# Nanobody contacts on ubiquitin-conjugating enzyme E2 B

A phenylalanine stands out on the β-sheet of ubiquitin-conjugating enzyme E2 B, just before a loop rich in acidic residues. The binder modelled against this site is a 118-residue nanobody. All structures and outcomes here come from computed predictions of the interface, not from measurements.

Target sequence: MQWNAVIFGPEGTPFEDGTFKLVTEFSEEYPNKPPTVRFLSKMFHPNVYADGSICLDILQNRWSPTYDVSSILTSIQSLLDEPNPNSPANSQAAQLNQENKREHEKRVSAIVEQSWNDS

Starting nanobody: QVQLVESGGGLVRPGGSLRLSCAASGSTSDLFLNGWYRQAPGKQRELVARINSRGKTIYADSVKGRFTISRDNAKNAVYLQMNSLKPEDTAVYYCNAWQLFGPNFEYWGQGTQVTVSS

Numbering is sequential along each chain and follows no antibody scheme. At the start, binder CDR3 pairs with the backbone of target Asn4 and Val6, CDR1 rests on target Phe8, and CDR2 meets target Glu11, Glu16, Asp17 and Trp116. Each candidate is made from, and compared with, the parent sequence, meaning the best design so far.

## The CDR3 strand and the CDR2 flank

Let's talk about L100M+P103Y. It is predicted to hurt binding. In the parent sequence, binder Leu100 pairs with the backbone of target Val6 and lies against Val6 and Phe8, while binder Pro103 sits on target Trp3 and makes a backbone hydrogen bond to Asn4. The candidate cannot be placed reliably on the target, so no new contacts are available to explain the decline. Both swaps are dropped.

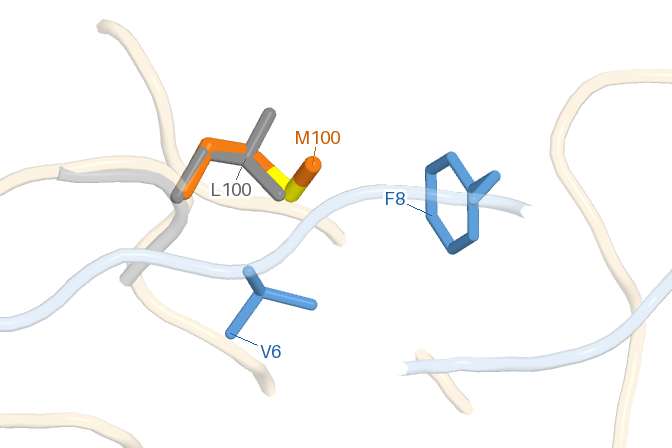
L100M beside target Val6 and Phe8, with the old side chain gray, the new one orange and target residues blue. These views use one predicted model apiece and draw its polar contacts as dashes; the text follows the consensus of the predictions, so the two can differ.

A change is made to the binder: S53P+E106D. The predicted outcome is a large improvement in binding. In CDR2, Ser53 only grazes target Phe8, whereas Pro53 settles against it. In CDR3, Asp106 gives up the faint contact of Glu106 with target Lys21. Binder Arg50 also moves its hydrogen bond from target Thr19 to the Trp116 backbone. Proline may help by offering a rigid, nonpolar surface to the aromatic ring, though neither swap is tested alone. This candidate becomes the parent sequence.

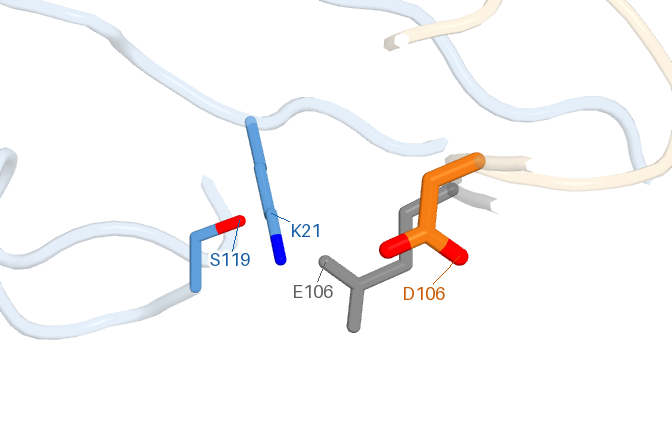
E106D, shown with target Lys21 and Ser119.

Curator note: with R50L+Q99L in place, the binder is expected to bind far worse. Binder Leu50 leans on target Trp116 but cannot make arginine's hydrogen bond to that residue's backbone. Binder position 99 skims target Val6 before and after. Losing a long hydrogen-bond donor is a plausible cost, and the parent sequence stays.

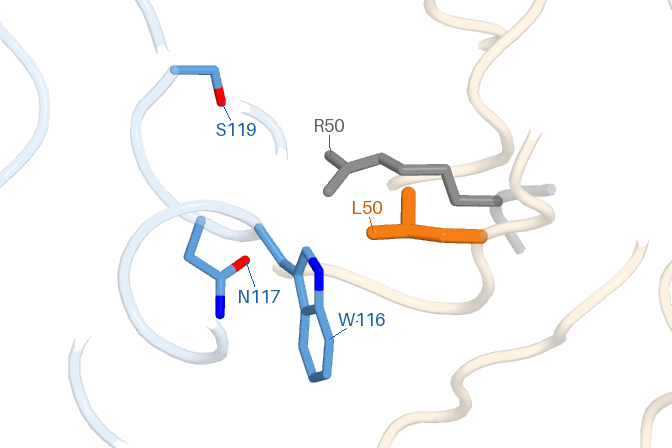
R50L near target Trp116, Asn117 and Ser119.

## The sheet face and the CDR3 tip

Consider N34M+W98L. It is predicted to hurt binding badly. Binder Trp98 covers target Phe8 and Thr19, while Leu98 here rests on Val6 instead. Binder position 34 has no lasting target contact in either form. CDR2 also loosens, with Asn52 losing its hydrogen bond to target Asp17 and Arg54 its salt bridge to target Glu16. The pair may shift how the loops sit, but the contacts do not say which swap is responsible. The candidate is set aside.

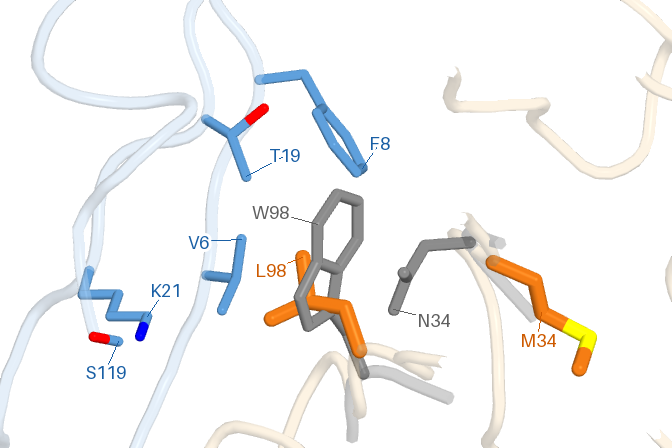
N34M+W98L with target Val6, Phe8, Thr19 and Lys21.

The binder receives N52L+W98E, and the computed outcome is a decline in binding. Binder Leu52 trades asparagine's hydrogen bond to target Asp17 for packing against Asp17 and Trp116. Binder Glu98 only brushes the sheet where tryptophan lay on target Phe8 and Thr19. A carboxylate probably suits this largely nonpolar patch poorly. The parent sequence is unchanged.

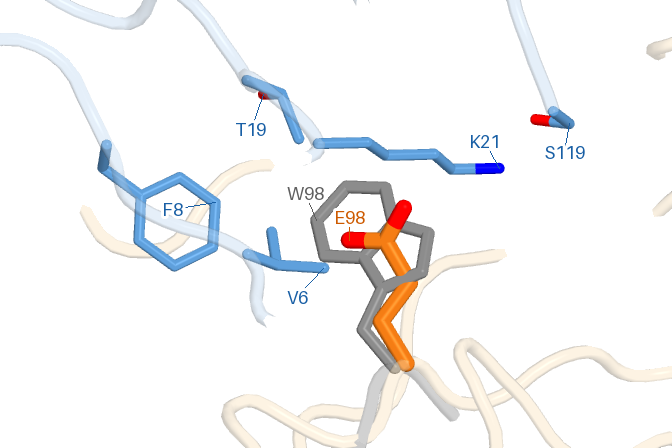
W98E facing target Val6, Phe8, Thr19 and Lys21.

With F101H+F105Y in place, the binder is expected to bind about the same. Binder His101 keeps phenylalanine's contacts with target Trp3, Ala5, Phe26 and Val69, adding Leu73 and a hydrogen bond to Thr24. Binder Tyr105 stays on target Asn4, Lys21 and Leu40 and gains a hydrogen bond to Asn4. The new bonds may only repay the cost of taking polar groups out of water. Neither swap is carried forward.

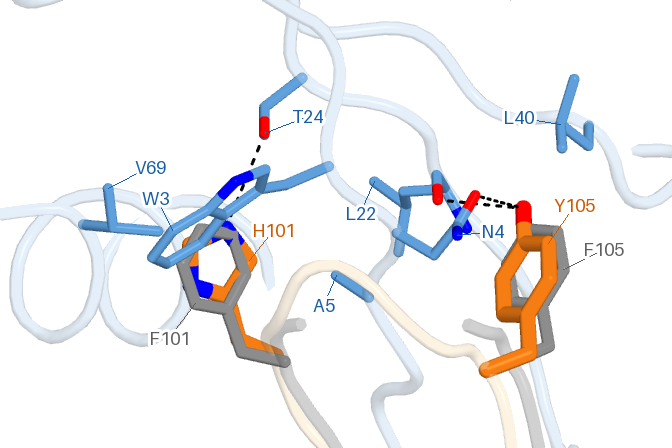
F101H+F105Y among target Trp3, Asn4, Thr24, Leu40 and Val69.

Let's turn to F32Y+Q99A. It hurts predicted binding. Binder Tyr32 lies on target Phe8 as phenylalanine did, and binder Ala99 remains at the fringe of target Val6. Nearby, binder Leu100 loses its packing against target Val6. That loss may matter, since the swapped residues' own contacts explain little. The parent sequence stands.

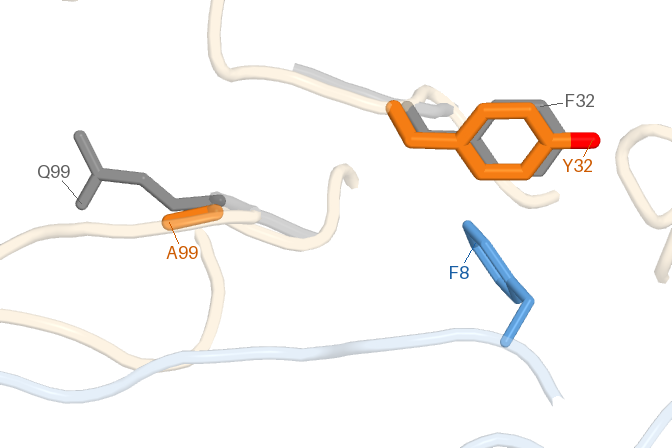
F32Y+Q99A, shown with target Phe8.

The change Q99Y+F105W brings a decline in modelled binding. Binder Tyr99 loses glutamine's light touch on target Val6. Binder Trp105 keeps target Asn4 and Lys21 but exchanges Leu40 for Val6. The larger indole may fit this spot less well than a single ring, although Tyr99 could also be the cause. Both swaps are discarded.

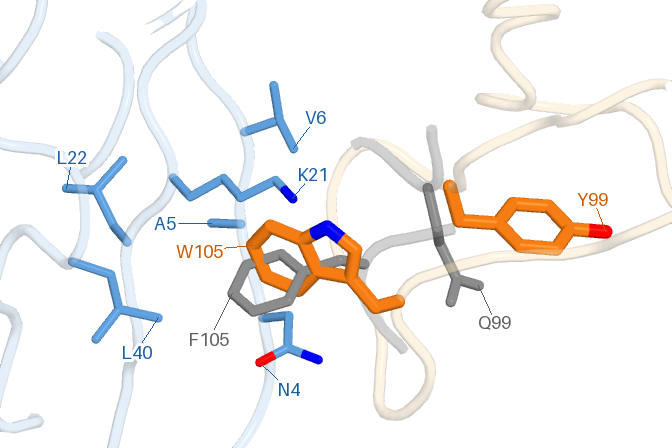
Q99Y+F105W with target Asn4, Val6, Lys21 and Leu40.

## From the acidic loop to the helices

Curator note: with R54Y+L100W in place, the binder is predicted to bind worse. Binder Tyr54 spreads over target Phe8, Pro10, Glu11 and Glu16 and hydrogen-bonds to the backbone of Gly9 and Glu11, but arginine's salt bridges to target Glu16 and Asp17 are gone. Binder Trp100 keeps its backbone pairing while its side chain leaves target Val6 and Phe8 for Ile7, Leu73 and Gln77. The broader contact apparently does not make up for the lost charge and sheet packing. The candidate is not kept.

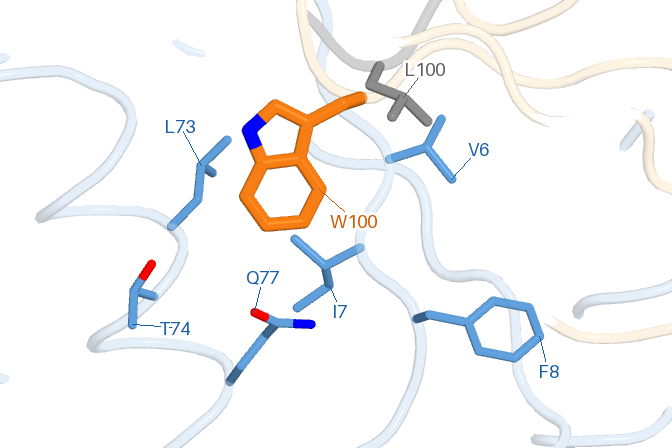
L100W among target Val6, Ile7, Phe8, Leu73 and Gln77.

Let's talk about W98L+F101L. It is predicted to help binding. Binder Leu98 now reaches target Val6 as well as Phe8 and Thr19, while binder Leu101 holds target Trp3 and Val69 and releases Ala5 and Phe26. The nanobody framework also engages target Trp116, through packing by Leu47 and a hydrogen bond from Tyr37 to its backbone. CDR2 loses some polar contacts but gains a salt bridge from Lys56 to target Glu16.

The smaller side chains may let the nanobody settle differently. W98L also appears in the much poorer N34M+W98L candidate, so its companion swap evidently matters. Both leucines enter the parent sequence.

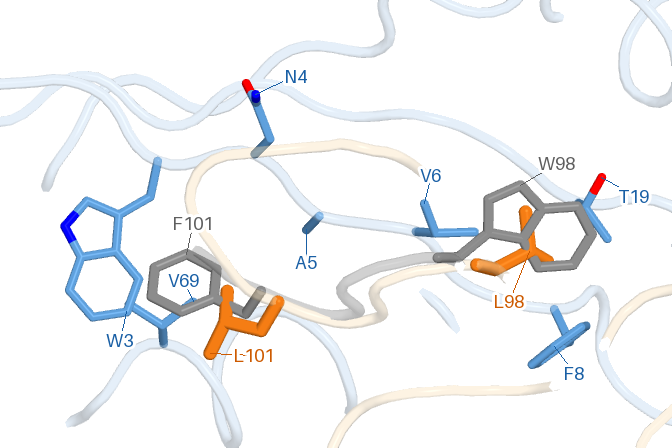
W98L+F101L with target Trp3, Val6, Phe8, Thr19 and Val69.

A change is made to the binder: F32L+Q99N. The predicted outcome is a steep decline in binding. Binder Leu32 still meets target Phe8, and binder Asn99 still skims target Val6. Elsewhere, binder Leu98 and Phe105 come off target Val6, and binder Leu47 leaves target Trp116. The damage looks indirect, perhaps reflecting a shift in how the nanobody is seated. Neither swap is retained.

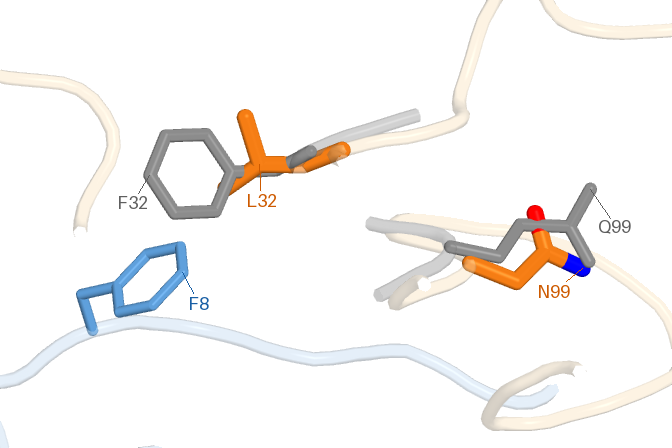
F32L+Q99N, shown with target Phe8.

With I58V+G102A in place, the binder is expected to bind far worse. Binder Val58 keeps isoleucine's contacts with target Asp17 and Trp116, and binder Ala102 keeps glycine's backbone pairing with target Asn4. Binder Leu98 and Phe105 lose target Val6, while binder Leu100 gains packing there. These shifts hardly explain so large a drop, though an added methyl could strain a turn that suits glycine. The parent sequence stays.

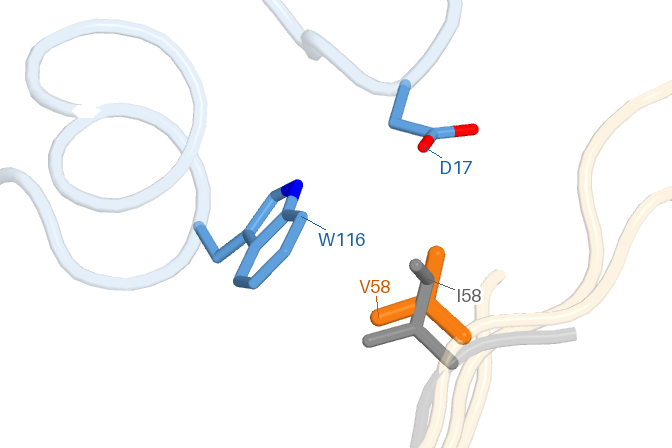
I58V beside target Asp17 and Trp116.

## Around target Phe8 and the strand edge

Consider F32A+L100D. It is predicted to hurt binding severely. Binder Ala32 no longer reaches target Phe8. Binder Asp100 preserves the backbone bond to target Val6 but also loses Phe8. Uncovering the ring and placing a charge beside a nonpolar surface are both likely costs, and the candidate is dropped.

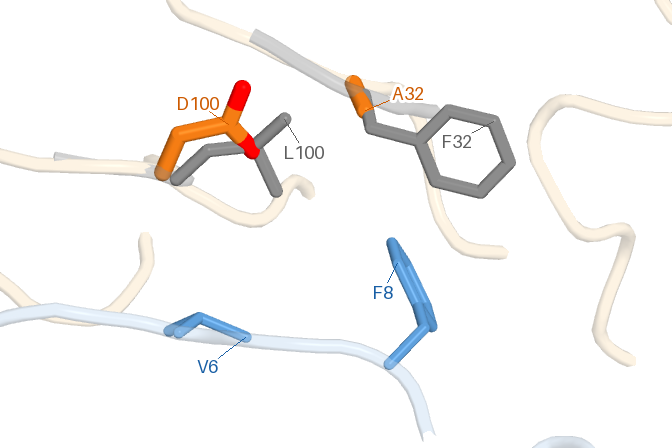
F32A+L100D with target Val6 and Phe8.

The binder receives R50A+P53W, and the computed outcome is a large decline in binding. Binder Ala50 loses arginine's packing on target Trp116 and its hydrogen bond, which in this parent sequence goes to the backbone of target Asp17. Binder Trp53 keeps target Phe8 and adds Glu11, but salt bridges from binder Arg54 to target Glu11 and binder Lys56 to target Glu16 disappear. New bonds to target Asp17 seem insufficient to compensate. The parent sequence is retained.

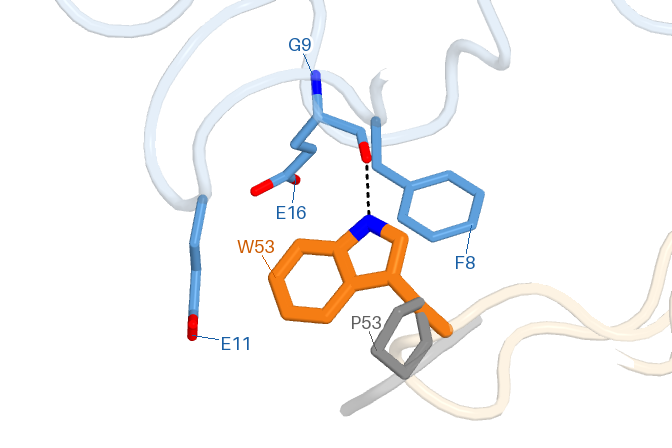
P53W near target Phe8, Gly9, Glu11 and Glu16.

Curator note: with F32K+P103N in place, predicted binding is about the same. Binder Lys32 still lies against target Phe8, presumably through its long hydrocarbon stem, so an aromatic ring does not appear essential here. Binder Asn103 preserves the backbone hydrogen bond to target Asn4. Binder Leu98 loses target Val6, which suggests that this loss alone does not explain the earlier declines. The swaps are not adopted.

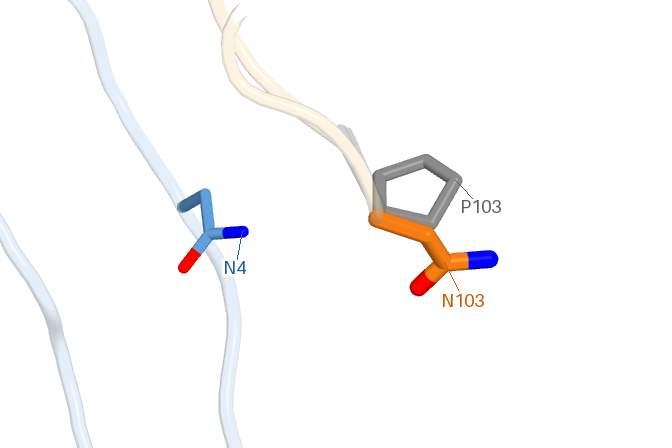
P103N beside target Asn4.

Let's look at P53Y+L101D. It greatly hurts modelled binding. Binder Tyr53 fails to keep proline's contact with target Phe8. Binder Asp101 touches and hydrogen-bonds to target Trp3 but loses Val69. Candidates with phenylalanine, histidine or leucine at 101 hold up, so a negative charge in this hydrophobic recess is a reasonable suspect, alongside the lost proline packing. Both swaps are rejected.

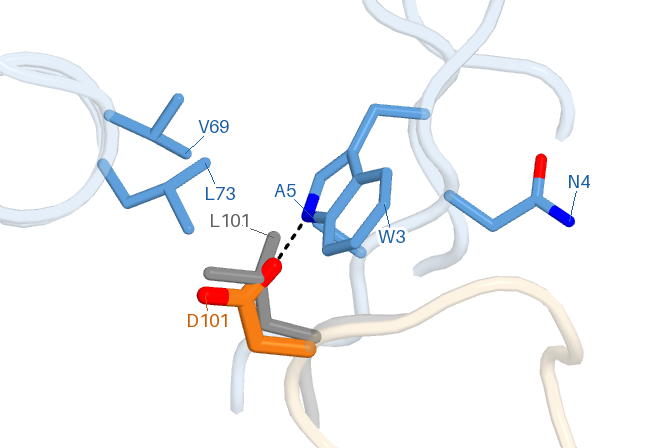
L101D among target Trp3, Ala5, Val69 and Leu73.

A change is made to the binder: F32I+R50K. The predicted outcome is weaker binding. Binder Ile32 only grazes target Phe8, and binder Leu100 loses that ring too. Binder Lys50 stays against target Trp116 but hydrogen-bonds to Thr19 instead of the Asp17 backbone. Thinner coverage of target Phe8 may contribute, though the swaps cannot be separated. The parent sequence stands.

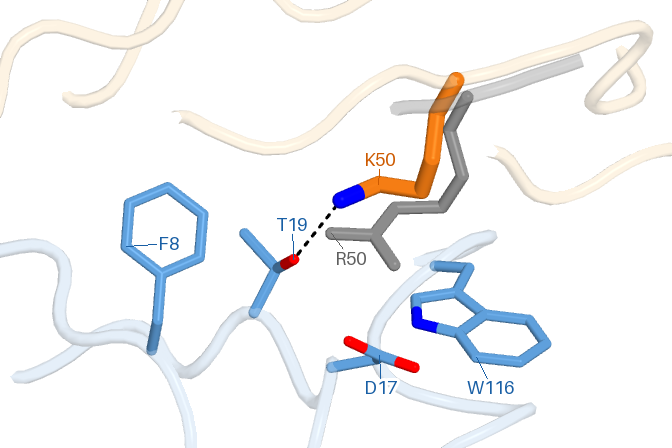
R50K with target Phe8, Asp17, Thr19 and Trp116.

## The whole interface

The best design overall carries S53P+W98L+F101L+E106D. It is predicted to bind far better than the starting nanobody, with moderate confidence in the modelled interface.

Final nanobody: QVQLVESGGGLVRPGGSLRLSCAASGSTSDLFLNGWYRQAPGKQRELVARINPRGKTIYADSVKGRFTISRDNAKNAVYLQMNSLKPEDTAVYYCNALQLLGPNFDYWGQGTQVTVSS

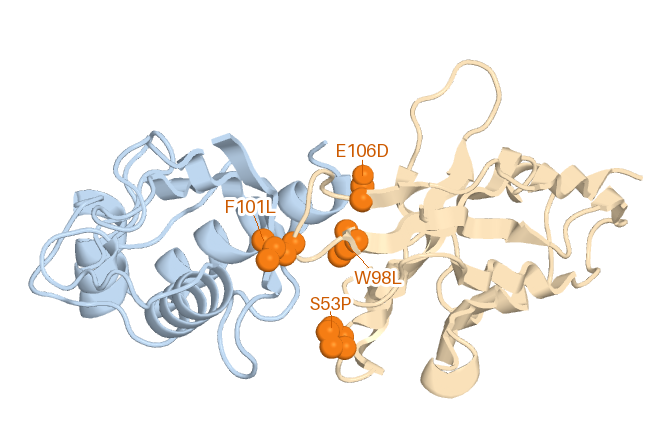
The final complex, with the target pale blue, the binder pale orange and side chains that differ from the start as orange spheres.

The predictions favor a binder that surrounds target Phe8 with nonpolar surface, here from Phe32, Pro53, Leu98 and Leu100. Along the strand edge, they favor backbone pairing from binder Leu100 and Gly102 to target Val6 and Asn4, an uncharged side chain at 101 against target Trp3 and Val69, and a single aromatic ring at 105. The acidic loop is matched by positive charge at binder 54 and 56, while binder Tyr37, Leu47, Arg50 and Ile58 gather around target Trp116.

Because the swaps come in pairs, advice on single positions remains an inference. The predictions disfavor acidic residues at binder 98, 100 and 101, bulky aromatics at 53, and replacement of Arg50, Gln99, Leu100 or Gly102. They lean toward keeping target Phe8 covered and the acidic loop paired with basic side chains, even where an alternative offers more bulk or extra hydrogen bonds.